Researcher: The target is the GmrSD restriction endonucleases N-terminal domain-containing protein, from bacteria: MKVHEFTGMLEKGRFLIPSFQREFVWDQGGIIKLWESLYRFYPIGSILCWETDIRLNIHRKVGGVIFKDLPNDVRERVYILDGQQRATALLLPLVGREWKTTGEKAFDYTLYFDATDESFFFAHELNRRKRNVPQGFLICLGGMVRDDRSMMNAASREPGFGQAISKSIAQLARIFSDYNLSLIRIKGYDIPAVREIFERINQEGKALTSMDIMIARTFRDYEYPVEEDLFK

The starting design is a 78-residue minibinder: GDAEYQARLQELQQQFQERRRDIREEFKRRVSRLDPNSPEYKEQLAEAKQFYRQNLLINLIIFAAYVQLARERHRRQQ

What is the site like?

Modeller: The binder's second helix lies against target strand residues L48, W50, L81 and D82, loop residue F20, and helical residues including F198, I201 and F219. Its first helix touches target F198, K206 and L208. All structures and binding outcomes here are computed, not measured. Each candidate is compared with the reference, the best design so far.

Researcher: Is F to M at position 63 predicted to mature affinity?

Modeller: No, predicted affinity stays flat. In the second helix, F63 rests against target F198 and I201. Methionine keeps only F198 and the pose shifts, so a flexible hydrophobic side chain seems an adequate stand-in. The reference stands.

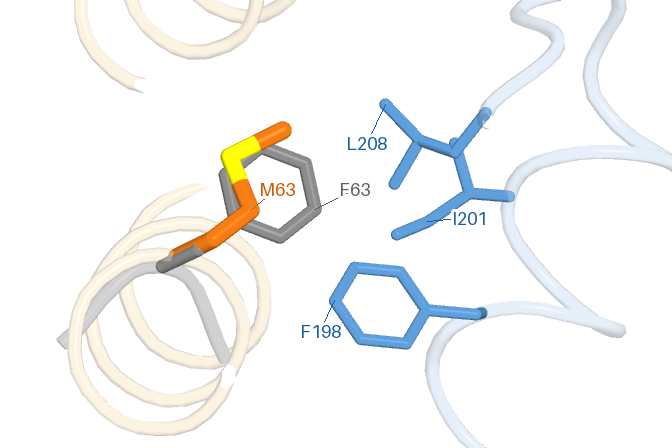
F to M at position 63 near target F198 and I201, with the old side chain gray, the new one orange and target residues blue. These views use one predicted model apiece and draw its polar contacts as dashes; the text counts only contacts that most of the models share.

Researcher: How does R to M at position 53, with Y to N at position 66, fare?

Modeller: Far worse in the model. R53 leans on target Y222, while Y66 touches target L48 and hydrogen-bonds to D82. Neither replacement holds a lasting contact, and the binder moves. Either loss could be responsible.

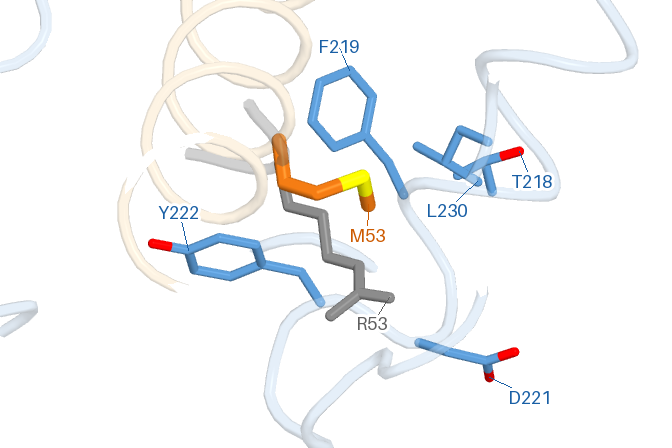
R to M at position 53, near target D221 and Y222.

Researcher: Does L to F at position 57, with Y to L at position 66, make a better or worse binder?

Modeller: A far worse one, by prediction. L57 normally meets target F219, and leucine at 66 cannot supply tyrosine's hydroxyl to target D82. No reliable bound arrangement emerges, so contacts cannot settle the cause, though both candidates lacking Y66 fall sharply.

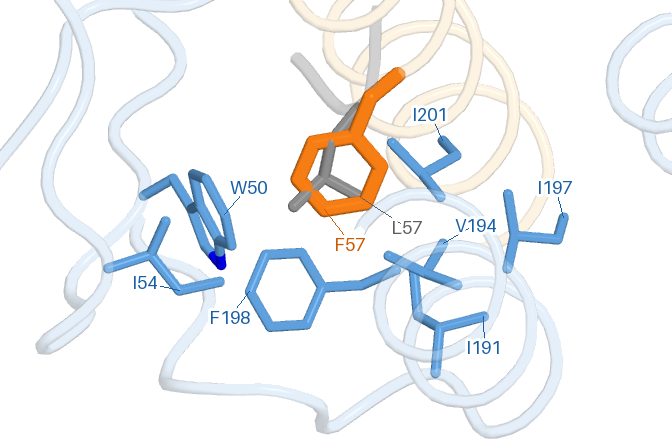
L to F at position 57, near target W50, I54 and I191.

Researcher: Is the candidate with Q to E at position 13 and R to H at position 20 better than the reference?

Modeller: Yes, it is predicted to be better, and becomes the reference. Both positions are in the first helix. E13 keeps glutamine's contact with target L208 and adds M211. R20 only grazes target D212, whereas H20 settles against M214 and T218. The pose shifts, and binder Y52 gains a hydrogen bond to target D221. The first helix may sit more snugly, but neither substitution can be credited alone.

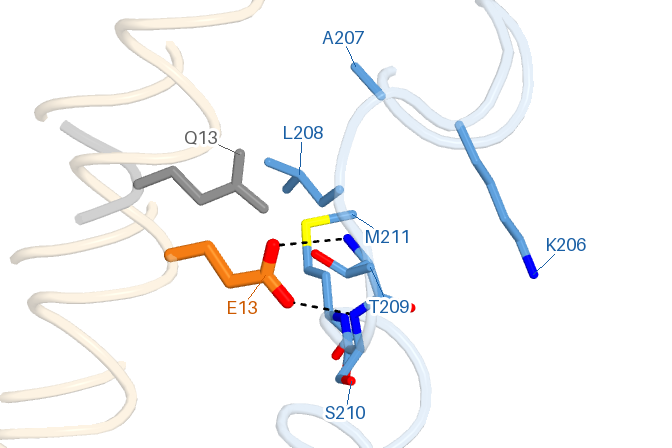
Q to E at position 13, near target L208 and M211.

Researcher: Would I to W at position 61 count as affinity-maturing?

Modeller: No, predicted affinity erodes sharply. I61 nestles among target W50, L81 and Y189. Tryptophan yields no dependable pose, plausibly because its double ring is too large for that space.

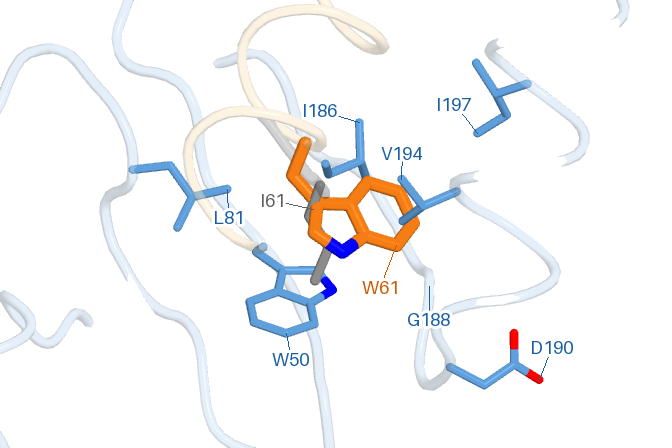
I to W at position 61, near target W50, L81 and I186.

Researcher: How does I to V at position 61 compare?

Modeller: It fares better in the model and is carried forward as the reference. Valine touches the same target residues with one carbon fewer, and binder L57 and E26 gain contacts with target I54 and Q21. Taken with tryptophan, this suggests a tight hydrophobic pocket where less bulk lets the helix settle.

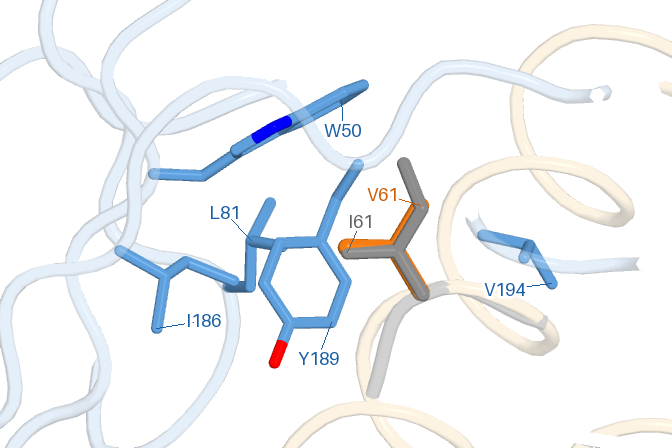
I to V at position 61, near target W50, L81 and Y189.

Researcher: Is the binder better or worse with V to M at position 31 and I to Y at position 62?

Modeller: Far worse, as computed. First-helix position 31 trades target E227 for F231. Tyrosine at 62 keeps target L48 and hydrogen-bonds to D82, but gives up L81. The pose shifts and the first helix loses contacts with target M211 and T218. The added hydrogen bond does not rescue the pair.

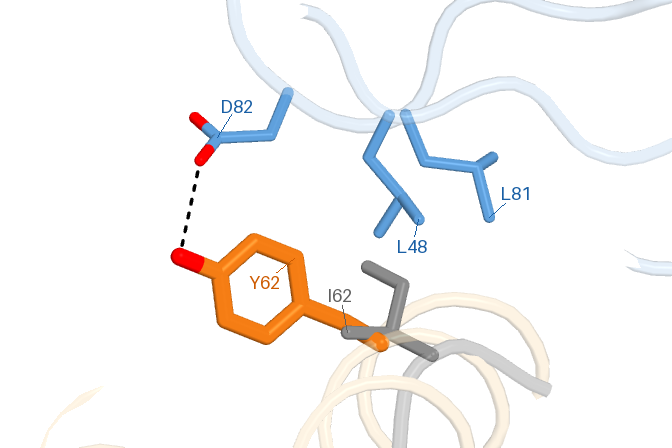
I to Y at position 62, near target L48, L81 and D82.

Researcher: Does I to M at position 23, with R to I at position 53, beat the reference?

Modeller: No, it is predicted to be poorer. First-helix I23 lies against target F20, while methionine merely brushes T218. R53 touches target Y222 and P225 and hydrogen-bonds to the Y222 backbone. Isoleucine meets V226 and L230 instead, and its side chain cannot make that bond. Both losses may contribute.

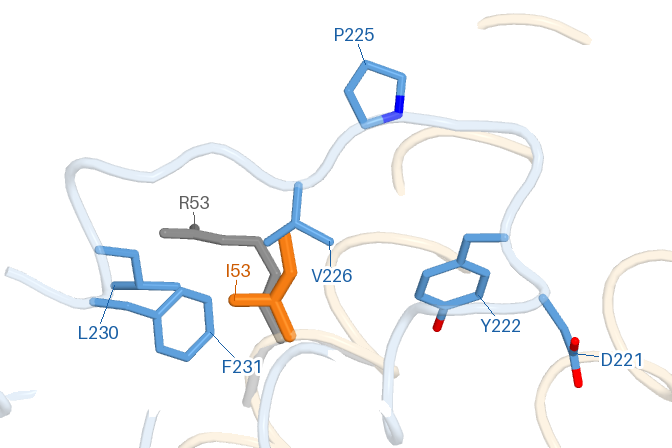
R to I at position 53, near target Y222, V226 and L230.

Researcher: Does A to L at position 64, with R to L at position 71, mature affinity?

Modeller: No, modelled affinity erodes. A64 fits among target Y189, V194, I197 and F198, yet the larger leucine reaches only V194, which suggests crowding. Leucine at 71 escapes the like charge of target R200, but forfeits the salt bridge to E204 and the contact with I201. Their effects cannot be separated.

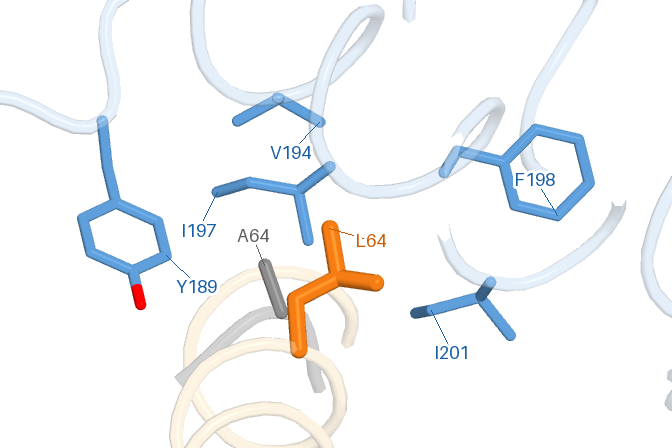
A to L at position 64, near target Y189, V194, I197 and F198.

Researcher: How does N to W at position 55, with I to R at position 62, fare?

Modeller: Worse, by prediction. Position 55 extends from target F20 to P18 and S19 as well. R62 retains target L48 and L81 and adds a salt bridge to D82. These local gains don't explain the decline, although the first helix loses contacts with target M211 and M214. Burying charge where isoleucine sat may also be costly.

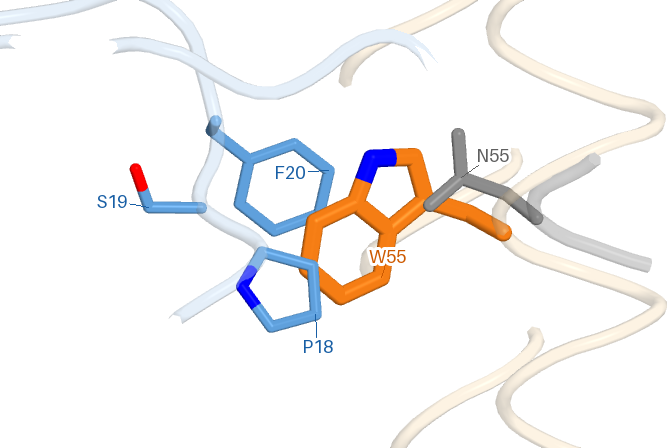
N to W at position 55, near target P18, S19 and F20.

Researcher: Does N to T at position 55 alone give a better or worse binder?

Modeller: A worse one in the model. Threonine touches target F20 just as asparagine does, while binder F63 loses target I215. The contacts offer no clear explanation.

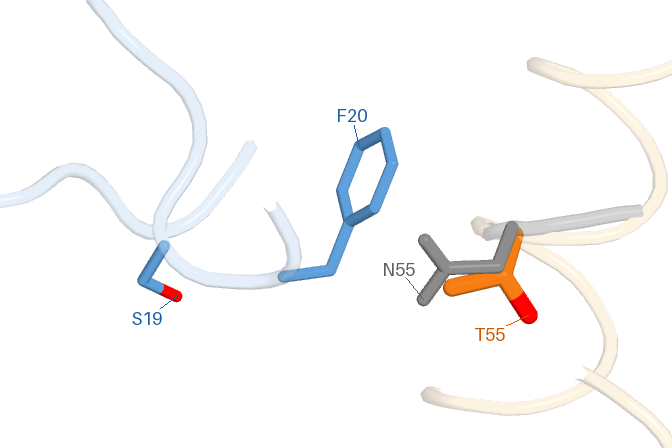
N to T at position 55, near target S19 and F20.

Researcher: Is the candidate with L to M at position 60 better than the reference?

Modeller: No, they are predicted to be on par, and L60 stays. Methionine keeps target F198 and F219 and exchanges T218 for V194, so this hydrophobic patch seems to accept either side chain. Several first-helix contacts with target M211 and T218 vanish too, so their loss alone need not mean a decline.

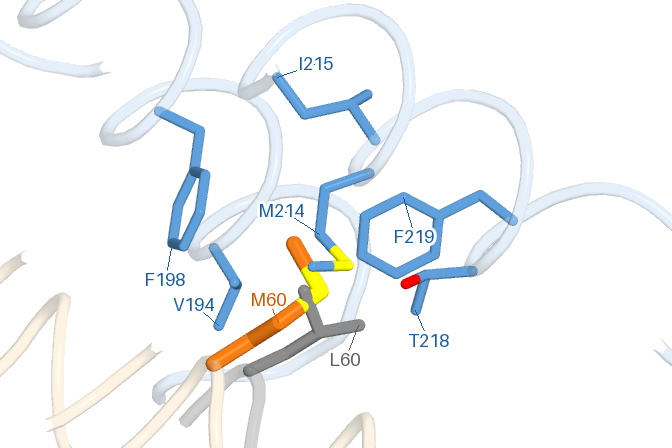
L to M at position 60, near target V194, F198 and F219.

Researcher: Would H to Y at position 20, with Q to E at position 54, be affinity-maturing?

Modeller: No, expected affinity drops. Y20 keeps target M214 but loses T218. Q54 hydrogen-bonds to the backbone of target R55 and N57, whereas E54 retains only the contact with L56. Glutamate lacks the amide's hydrogen-bond donor, which may matter, though position 20 could share the cost.

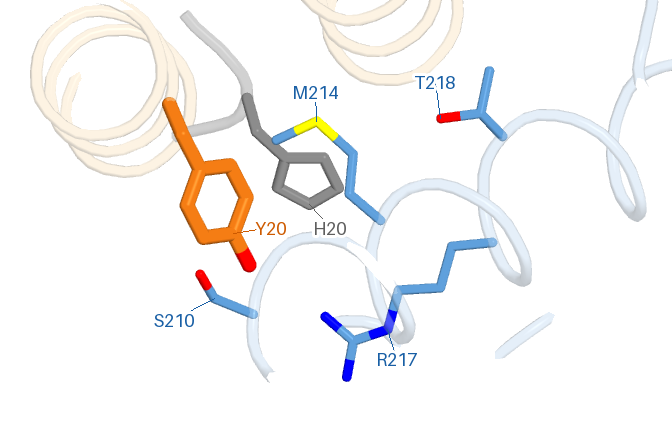
H to Y at position 20, near target M214 and T218.

Researcher: How does V to S at position 67 fare?

Modeller: Worse, as modelled. V67 rests on target I201, while serine finds no consistent partner and the pose shifts. Small, polar serine probably cannot cover that hydrophobic spot.

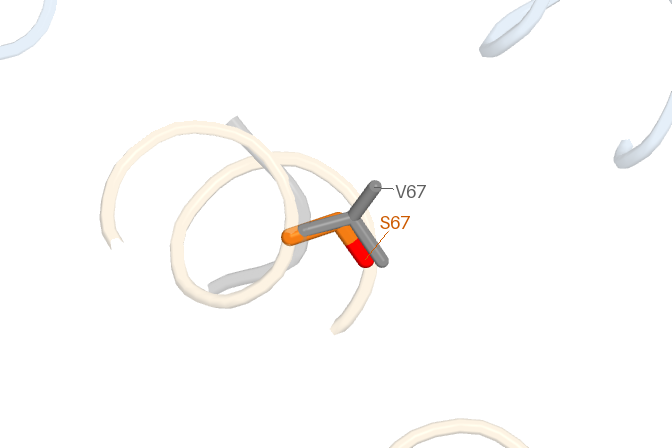
V to S at position 67, with the old binder laid onto the new pose and no target residue close enough to draw.

Researcher: Does K to L at position 49, with Q to L at position 54, make a better or worse binder?

Modeller: The prediction is far worse. Second-helix K49 forms a salt bridge with target E227 and a hydrogen bond to the P225 backbone, and leucine holds neither. L54 leaves the target's R55 to N57 loop for F198 as the pose shifts. These polar links may position the helix, but their separate contributions are unknown.

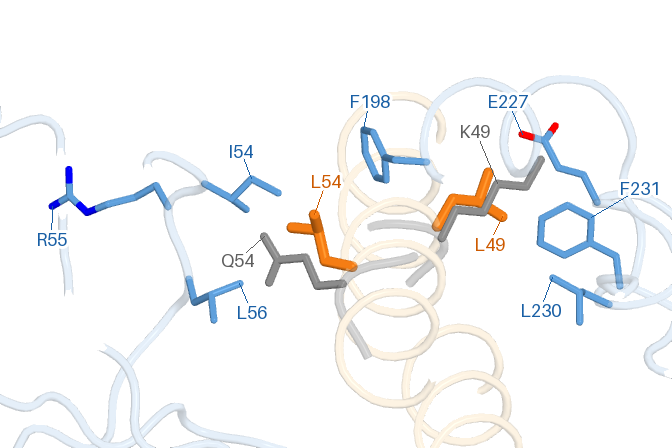
K to L at position 49 and Q to L at position 54, near target R55, L56, F198 and E227.

Researcher: Which design is best overall?

Modeller: The one carrying Q to E at position 13, R to H at position 20 and I to V at position 61. It is predicted to bind far better than the start, with a confidently modelled interface: GDAEYQARLQELEQQFQERHRDIREEFKRRVSRLDPNSPEYKEQLAEAKQFYRQNLLINLVIFAAYVQLARERHRRQQ

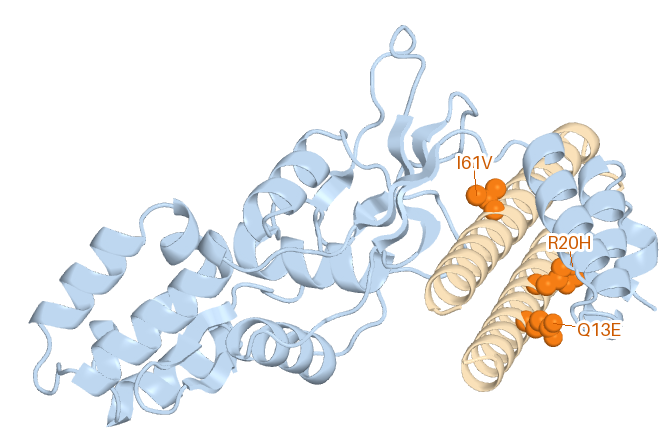
The whole final complex, with the target pale blue, the binder pale orange and side chains that differ from the start as orange spheres.

Researcher: What does this target want from a binder?

Modeller: The predictions favor a closely fitted hydrophobic face on the second helix: valine at 61 against target W50, L81 and Y189, valine at 67 on target I201, and leucine or methionine at 60 and phenylalanine or methionine at 63 by target F198. They also favor asparagine at 55, and E13 with H20 along target L208 to T218.

Evidence from paired substitutions supports keeping binder I23, L57, I62 and the small A64, along with the polar links: K49 to target E227, R53 and Q54 to target backbone, Y66 to target D82, and R71 to target E204. The predictions disfavor bulk at 61, serine at 67 and replacing those links with hydrophobic side chains. Neither candidate that reaches for target D82 from position 62 comes out ahead.